# Nanobody mutations against holo-[acyl-carrier-protein] synthase

An arginine stands out at this site on holo-[acyl-carrier-protein] synthase from Eubacteriales. It sits on a helix among nonpolar side chains and other arginines, near a strand bearing acidic residues. Every structure and binding effect described here is a computed prediction, not a measurement.

Target sequence: MIVGVGTDIVEINRMERICSRQHSLERIFHVQERMLAANDYSKAAGNFAVKEAVVKVFGTGFRQCEPNEIEVGRDSFGKPYVVLHGNAKKQAEQLGIDRIYVSISNTKSVAIGFAVGERKDEIYNDQCRNAED

Starting nanobody: QVQLVESGGGLVQAGGSLRLSCAASRSTFIFAEMGWYRQAPGKQRELVADIFSFGLADYADSVKGRFTIARDNAKNTAYLQMNSLKPEDTAVYYCNARKGYFSPNGLWGQGTQVTVSS

Co-folded model of the target and the binder:
């Protein structure tokens, strides 16, 4: 079942200042993201928009995790996905979130991130309720 | 309605210090970003300093090492400590706050004048 949805919009033109500075790059991006973020500000903006979307699914923003704990990767076809680390992972577990699906869209000026949190349905014991049957 | 209330501007001699404050009145949420921009006569408004709700700060190159930005999330207030002030720091300083990180547009204060005399 869907636990939550999040979306966010990020201005690409502001990424250069963040991505060109090692301290900021490290605070915002997971080590696996940093080469991409330093070299492609549109994709860096997309990755950050996804991180914001994910914490909206959590409902807490970055109060209980840091942005670099939400790794945004791309598969061989360029499809984005997330890997959670540290406190972000703990928060997803506490909320019962088993999967997070993400998507990214861009213009020349903004990136949009979208996230859906899913909890696997538990087999509930209907045998405790009679069909009156 | 949320308003940004700026204080701490004024006239100071070169080498002096000022501390600006910006408080979000009647806010029920924590802004993702708070910071200051400045505009001197005939010039474009430029970023001075910005701070994320998770504590990461960003500074214009011209103020690094002289200015320090901080925030108190519980009070939804940002502070700019301006040391070693120079005549070229003379400008109207505007508080800015954004609900989303790197989001377009934000809430602006009315501005406070900072004048640095040589």
């Amino acid at each position: 079942m869907i636990v939550g949805v999040g979306t966010d919009i990020v201005e690409i033109n502001r990424m250069e200042r963040i991505c060109s500075r090692q301290h900021s790059l490290e605070r915002i991006f997971h080590v696996q993201e940093r080469m991409l973020a330093a070299n492609d500000y549109s994709k860096a903006a997309g990755n950050f928009a996804v991180k914001e979307a994910v914490v909206k699914v959590f409902g807490t923003g970055f109060r209980q995790c840091e942005p670099n704990e939400i790794e945004v990767g791309r598969d061989s076809f360029g499809k984005p996905y997330v890997v959670l680390h540290g406190n972000a992972k703990k928060q997803a577990e506490q909320l019962g979130i088993d999967r997070i699906y993400v998507s990214i869209s861009n213009t020349k000026s903004v990136a949009i991130g979208f996230a859906v949190g899913e909890r696997k349905d538990e087999i509930y014991n209907d045998q405790c309720r009679n069909a009156e049957d | 309605q949320v308003q940004l209330v700026e204080s701490g501007g004024g006239l100071v001699q070169a080498g002096g210090s000022l501390r600006l404050s910006c408080a979000a009145s009647r806010s029920t949420f924590i802004f993702a970003e708070m910071g200051w921009y400045r505009q001197a006569p005939g010039k474009q408004r430029e970023l001075v300093a910005d701070i994320f709700s998770f504590g990461l700060a960003d500074y214009a190159d011209s103020v690094k090492g002289r200015f320090t930005i901080a925030r108190d999330n519980a009070k939804n207030t940002a502070y700019l400590q301006m040391n070693s002030l120079k005549p070229e720091d003379t400008a109207v300083y505007y508080c800015n706050a954004r609900k989303g990180y790197f989001s377009p547009n934000g809430l602006w204060g009315q501005g406070t004048q900072v004048t640095v005399s040589s």

Numbering is sequential along each chain, with no antibody scheme applied. The arginine is target R14, and in the starting design it meets binder E33, R98 and F102. The nanobody's CDR2 lies along the target's helical residues from R17 to I28, while CDR3 reaches target V10, E11, F48 and E52. Each trial mutates the working design, the best so far, and is compared with it.

## Trial 1: F54Y

F54Y, in CDR2, is predicted to diminish binding. The phenylalanine rests against target F62 and P67, with a backbone hydrogen bond to target R27. Tyrosine keeps the packing but loses that bond, and binder F52 leaves target I18. The added hydroxyl may nudge the loop out of place. F54 stays.

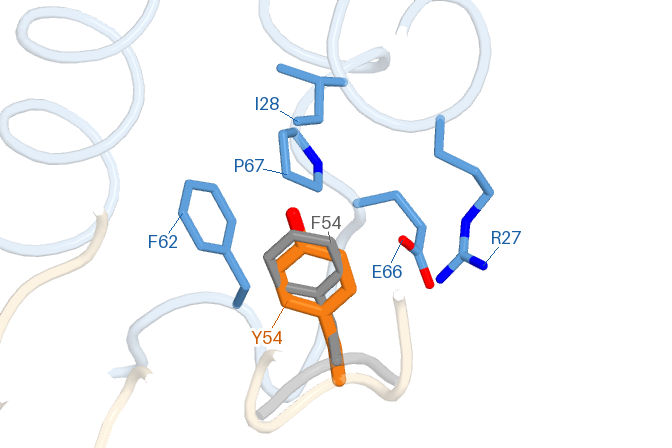
F54Y beside target R27, F62 and P67, with the old side chain gray, the new one orange and target residues blue. Dashes in these pictures mark polar contacts in a single prediction; the discussion ignores those that don't recur across predictions.

## Trial 2: D50S+D58P+R98N+Y101F

With D50S+D58P+R98N+Y101F, predicted binding is far weaker, and the set is dropped. The variant has no reliable placement on the target, so its contacts are unknown. Previously, binder D58 formed salt bridges with target R17 and R21. Proline removes that charge and constrains the CDR2 backbone, a plausible cost, though no single mutation can be blamed.

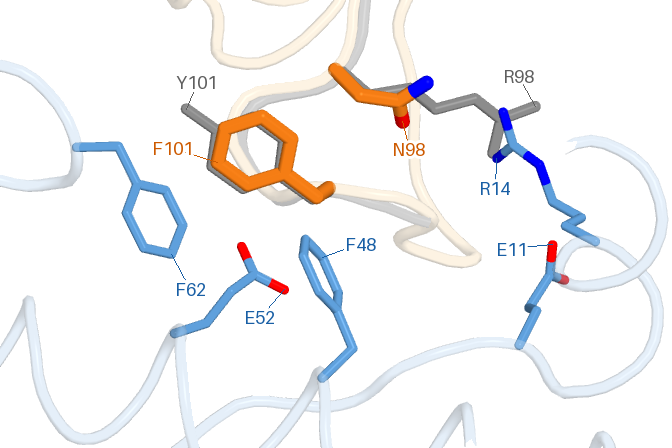
Y101F and R98N with target E11, R14, F48, E52 and F62.

## Trial 3: K99A

K99A leaves predicted binding about the same. Neither lysine nor alanine at this CDR3 position holds a lasting contact with the target, which suggests the charge contributes little. Binder L47 loses its packing against target R17 without evident cost. The working design keeps K99.

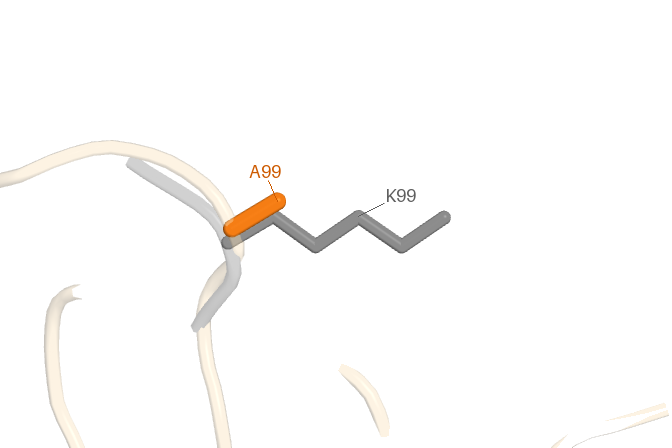
K99A, with no target residue near enough to draw.

## Trial 4: F31L+Y59L+G100S+Y101P

F31L+Y59L+G100S+Y101P is predicted to boost binding, and all four mutations enter the working design. In CDR3, G100 only grazed target E52, whereas serine hydrogen-bonds to target D8. Proline at 101 retains packing on target F48 but gives up the tyrosine's contacts with E52 and F62, and binder F102 now also reaches target I28.

Binder position 31 has no stable contact before or after. L59 keeps a backbone hydrogen bond to target R21 and loses the one to R17. A new polar anchor and a stiffer CDR3 could explain the gain, but this trial cannot divide the credit.

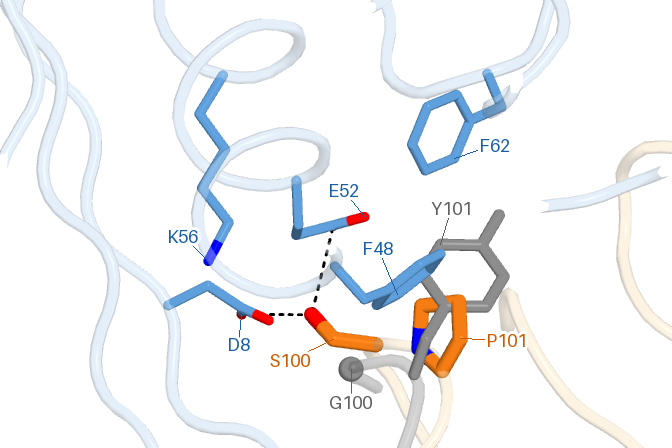
Y101P and G100S with target D8, F48, E52, K56 and F62.

## Trial 5: F54W+L59Y+S100G+P101Y

The F54W+L59Y+S100G+P101Y variant, which restores three starting residues, is a poorer predicted binder and is set aside. Tryptophan at 54 touches target F48 along with F62 and P67, but loses I28 and the backbone bond to R27. Glycine at 100 forfeits the bond to target D8, while Y101 regains target E52 and F62. Salt bridges from binder D50 to target R14 and from binder R98 to target E11 also disappear, as does the contact of binder F102 with target I28. Larger rings apparently do not repay these losses.

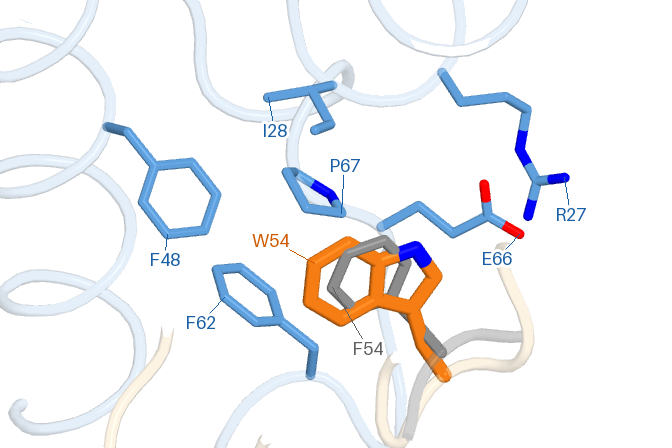
F54W among target R27, I28, F48, F62 and P67.

## Trial 6: A32G

A32G, in CDR1, is predicted to improve binding and is carried forward. Neither residue engages the target consistently, so the contacts do not explain the result. Glycine permits more backbone shapes and may help neighboring residues settle.

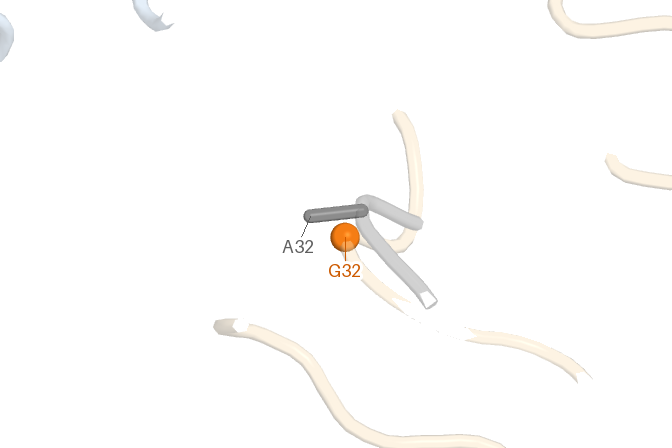
A32G, with no target residue within drawing range.

## Trial 7: F52L+L56I+S100V+F102L

Predicted binding is much weaker with F52L+L56I+S100V+F102L, which is not kept. Leucine at 102 preserves the backbone bond to target E11 and packing on V10, I18 and F48, but no longer reaches R14, M15 or I28. Binder L52 only skims target I18, and V100 lacks the hydroxyl that bonded to target D8. Binder I56 keeps the same partners as the leucine it replaces. Thinner nonpolar packing and a lost polar anchor probably act together.

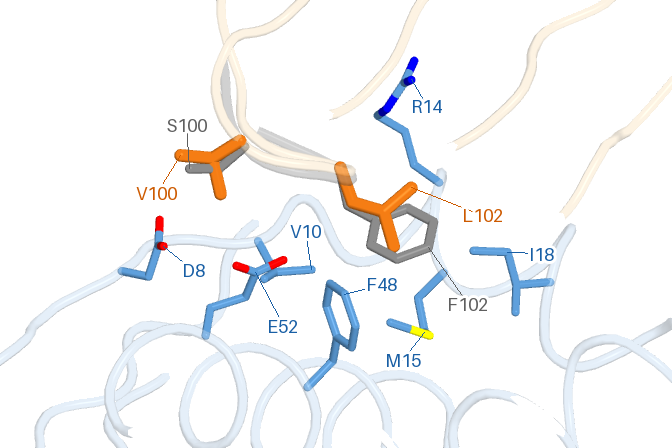
F102L and S100V with target D8, V10, R14, M15, I18 and F48.

## Trial 8: E33T+L59F+P101G+F102W

E33T+L59F+P101G+F102W is predicted to impair binding severely, so the working design stands. Threonine at 33 loses the salt bridge to target R14, and F59 lacks the backbone bonds to target R17 and R21. Binder G101 gains a backbone bond to target E52 but leaves F48. Tryptophan at 102 keeps most of the phenylalanine's partners, yet loses target I28 and the backbone pairing with E11. The larger ring may seat poorly, though the other mutations could matter as much.

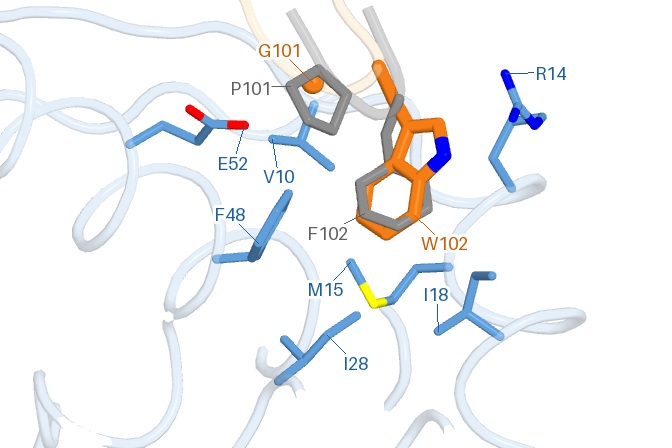
F102W and P101G with target V10, M15, I18, I28, F48 and E52.

## Trial 9: E33Y

Predicted binding is essentially unchanged by E33Y, and E33 is retained. The CDR1 glutamate's salt bridge with target R14 gives way to a glancing contact. Elsewhere, binder D50 switches its salt bridge from target R14 to R17, and the backbone of binder P101 bonds to R14. Binder L59 and D61 lose links to target R17 and R21, respectively. The polar network seems able to rearrange enough to compensate.

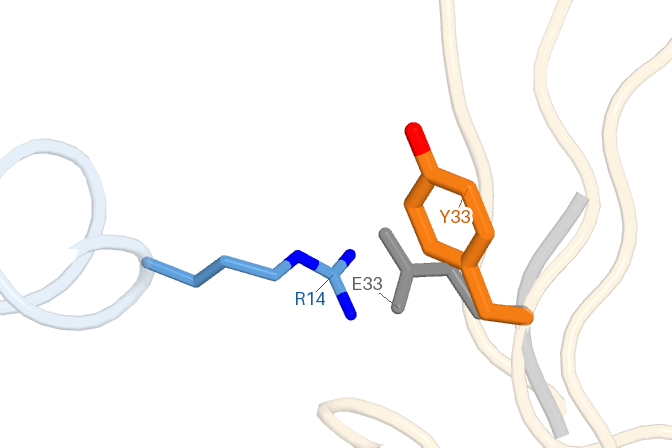
E33Y next to target R14.

## Trial 10: R98E+S100N+P101G+F102L

The R98E+S100N+P101G+F102L variant is expected to be a far weaker binder and is discarded. The nanobody shifts on the target, and binder positions 98, 100 and 101 all disengage, giving up the salt bridge to target E11, the hydrogen bond to D8 and the packing on F48. Binder L102 lies against target I9, having left the phenylalanine's partners. Rewriting this much of CDR3 appears to remove what holds it in register.

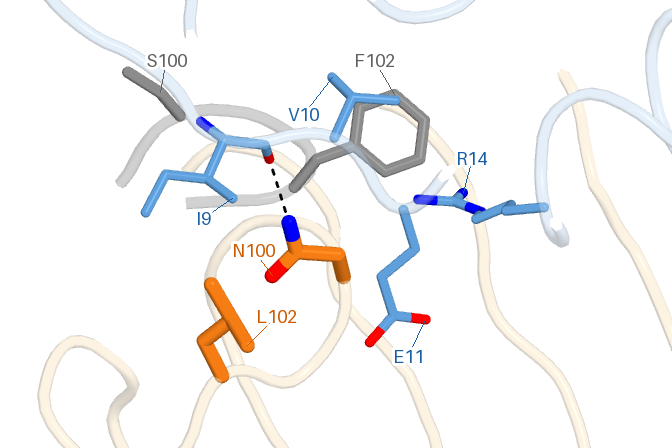
F102L and S100N near target I9, V10, E11 and R14, with the old binder overlaid on the new pose.

## Trial 11: D50N+F54Y+D58E+R98Y

D50N+F54Y+D58E+R98Y is predicted to diminish binding sharply and is not adopted. Neutral N50 loses the salt bridge to target R14, the longer E58 pairs with target R17 but no longer R21, and Y98 gives up the salt bridge to target E11. Binder L59 also loses its backbone bond to R17. Since Y54 keeps the phenylalanine's contacts here, the eroded charge pairing is the likelier cause, despite relief of the like-charge approach between binder R98 and target R14.

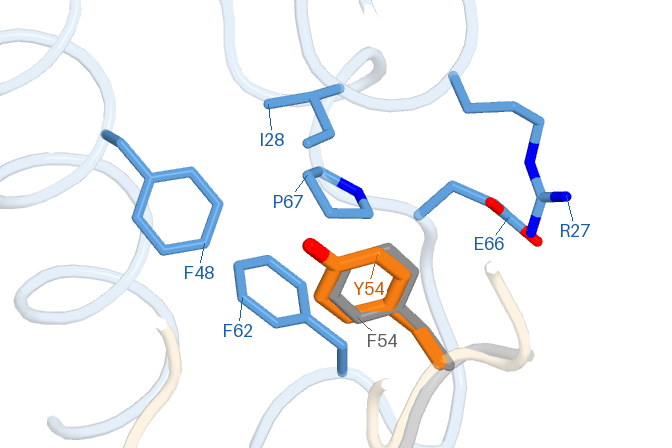
F54Y with target R27, I28, F48, F62 and P67.

## Trial 12: P101Y

P101Y alone makes a much poorer predicted binder, and proline stays. Tyrosine touches more of the target, adding E52 and F62 to F48, so the contacts do not account for the loss. Proline's restricted backbone may hold CDR3 in a shape that suits its neighbors, S100 and F102. This reversal isolates one mutation from trial 4 and supports its value in the working design.

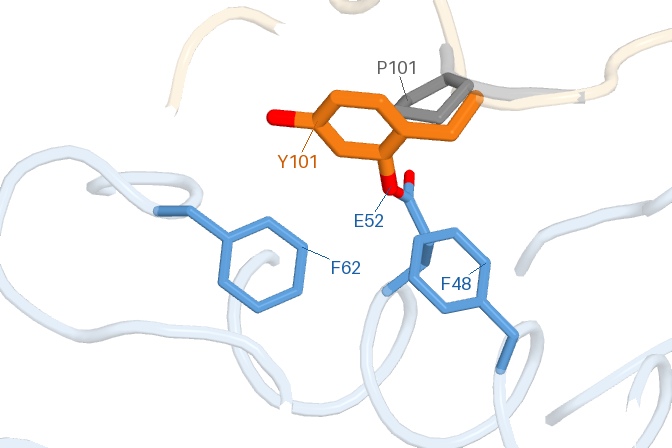
P101Y facing target F48, E52 and F62.

## Trial 13: P104N

With P104N, predicted binding is weaker, so P104 remains. This CDR3 proline lies against I9 and E11 on the target strand. Asparagine keeps only the E11 contact, and binder R98 loses its salt bridge to that same residue. A more flexible, polar residue probably supports the loop less well against the strand.

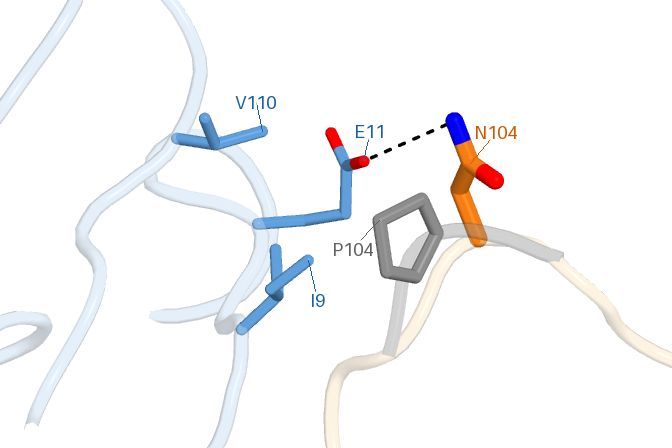
P104N with target I9, E11 and V110.

## Trial 14: A57I

The A57I variant is expected to be a stronger binder and becomes the working design. Neither side chain makes a persistent target contact, leaving the gain without a direct explanation. Position 57 lies in CDR2 between binder L56 and D58, which both contact the target, and a β-branched residue might steady that stretch.

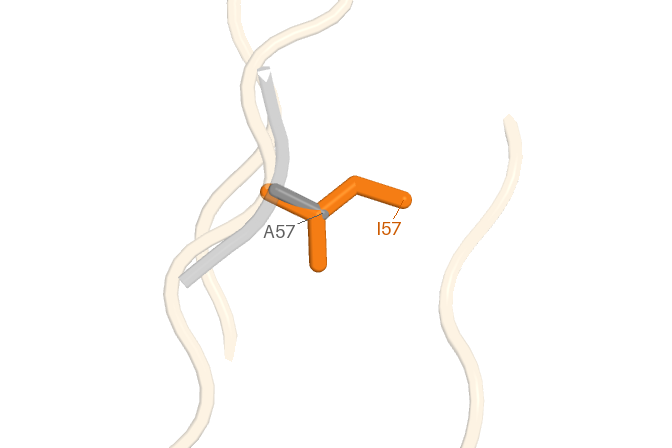
A57I, with no target residue close enough to show.

## Trial 15: F54L+G55P+R98Q+S103I

F54L+G55P+R98Q+S103I is predicted to impair binding greatly and is dropped. No dependable bound arrangement emerges, so only the old contacts offer clues. Binder F54 packed against target I28, F48, F62 and P67, and binder R98 paired with target E11, while G55 and S103 made only marginal contact. Losing the ring and the charge could both matter, as could forcing proline into a glycine position.

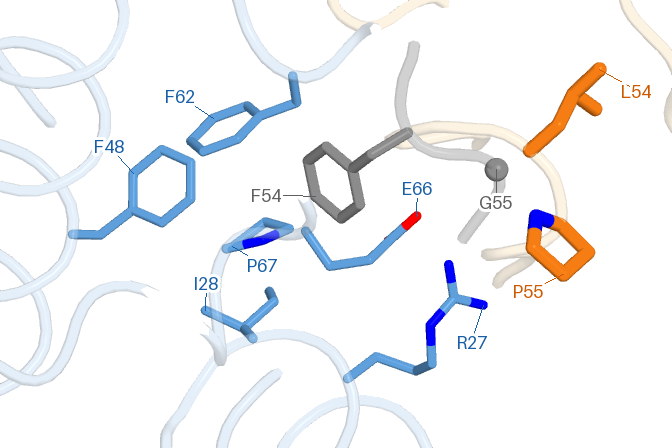
F54L and G55P near target R27, I28, F48, F62 and P67, with the variant overlaid on the earlier design's pose.

## Trial 16: L59N

L59N makes no appreciable difference to predicted binding, and L59 is kept. Both residues hydrogen-bond to target R17 through the backbone, which may be why such different side chains serve equally. Binder K64 no longer sits near the like charge of target R21, without evident benefit.

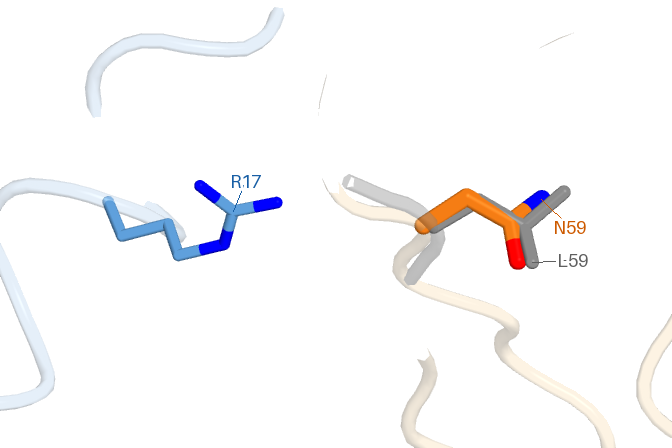
L59N beside target R17.

## Trial 17: F102S

Predicted binding is far weaker with F102S, so F102 stays. Serine preserves the backbone bond to target E11 and a contact with R14, but loses V10, M15, I18, I28 and F48. New packing elsewhere, including binder L56 on target H23 and binder P101 on target E52, does not compensate. This single mutation suggests that the ring's nonpolar packing is central and that the backbone bond alone is insufficient.

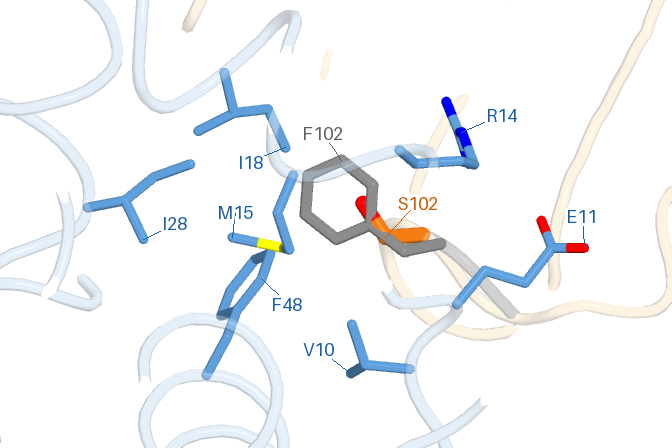
F102S among target V10, E11, R14, M15, I18, I28 and F48.

## Trial 18: E33F+F54L+L59H+F102Y

E33F+F54L+L59H+F102Y gives a far poorer predicted binder and is not carried forward. Its position on the target is too uncertain to assign contacts. The mutations remove an acid that paired with target R14, shrink the side chain facing target F62 and P67, and add a hydroxyl to a ring that sat in largely nonpolar surroundings. Given the earlier tolerance at binder positions 33 and 59, the changes at 54 and 102 are the likelier causes, though neither is isolated.

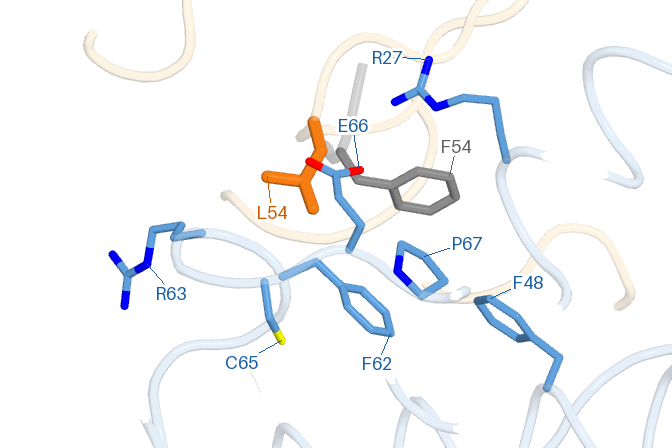
F54L near target R27, F48, F62 and P67, with the variant superimposed on the earlier design's pose.

## The final design

The best design overall is the one from trial 14, carrying F31L+A32G+A57I+Y59L+G100S+Y101P. Its predicted binding is far stronger than that of the starting nanobody, and its interface is modelled with confidence.

Final sequence: QVQLVESGGGLVQAGGSLRLSCAASRSTFILGEMGWYRQAPGKQRELVADIFSFGLIDLADSVKGRFTIARDNAKNTAYLQMNSLKPEDTAVYYCNARKSPFSPNGLWGQGTQVTVSS

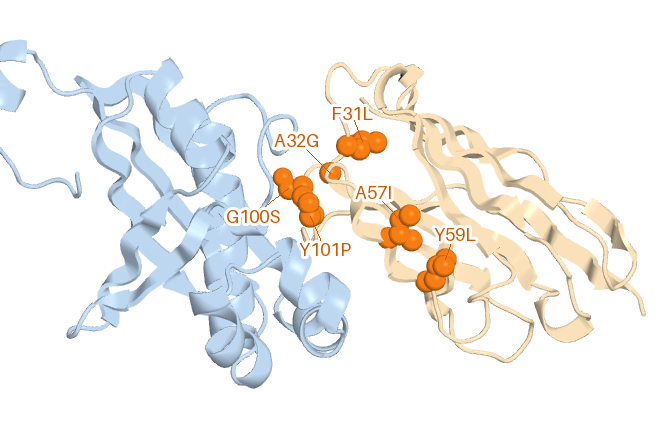
The final complex, with the target pale blue, the binder pale orange and side chains that differ from the start as orange spheres.

## What this target wants from a binder

The predictions favor phenylalanine at binder position 102, packed among target V10, R14, M15, I18, I28 and F48, with its backbone bonded to E11. They also favor phenylalanine at 54, against target I28, F48, F62 and P67, with binder L56 covering the target helix from S24 to I28. Serine at 102 and tyrosine at 54 each diminish predicted binding alone, and every combination replacing either ring also fares worse.

In CDR3, the predictions prefer prolines at 101 and 104, and the best design has a small hydrogen-bonding serine at 100 facing target D8 and K56. Acidic binder residues meet the target's arginines: E33 and D50 pair with R14, D58 with R17, and D61 with R21. Binder R98 supplies the opposite charge for target E11. Binder positions 33, 59 and 99 each tolerate the single substitution tried, while G32 and I57 improve predicted binding without steady target contact.

The predictions argue against removing several salt bridges at once, replacing the CDR3 prolines, or choosing a larger side chain merely because it touches more of the target.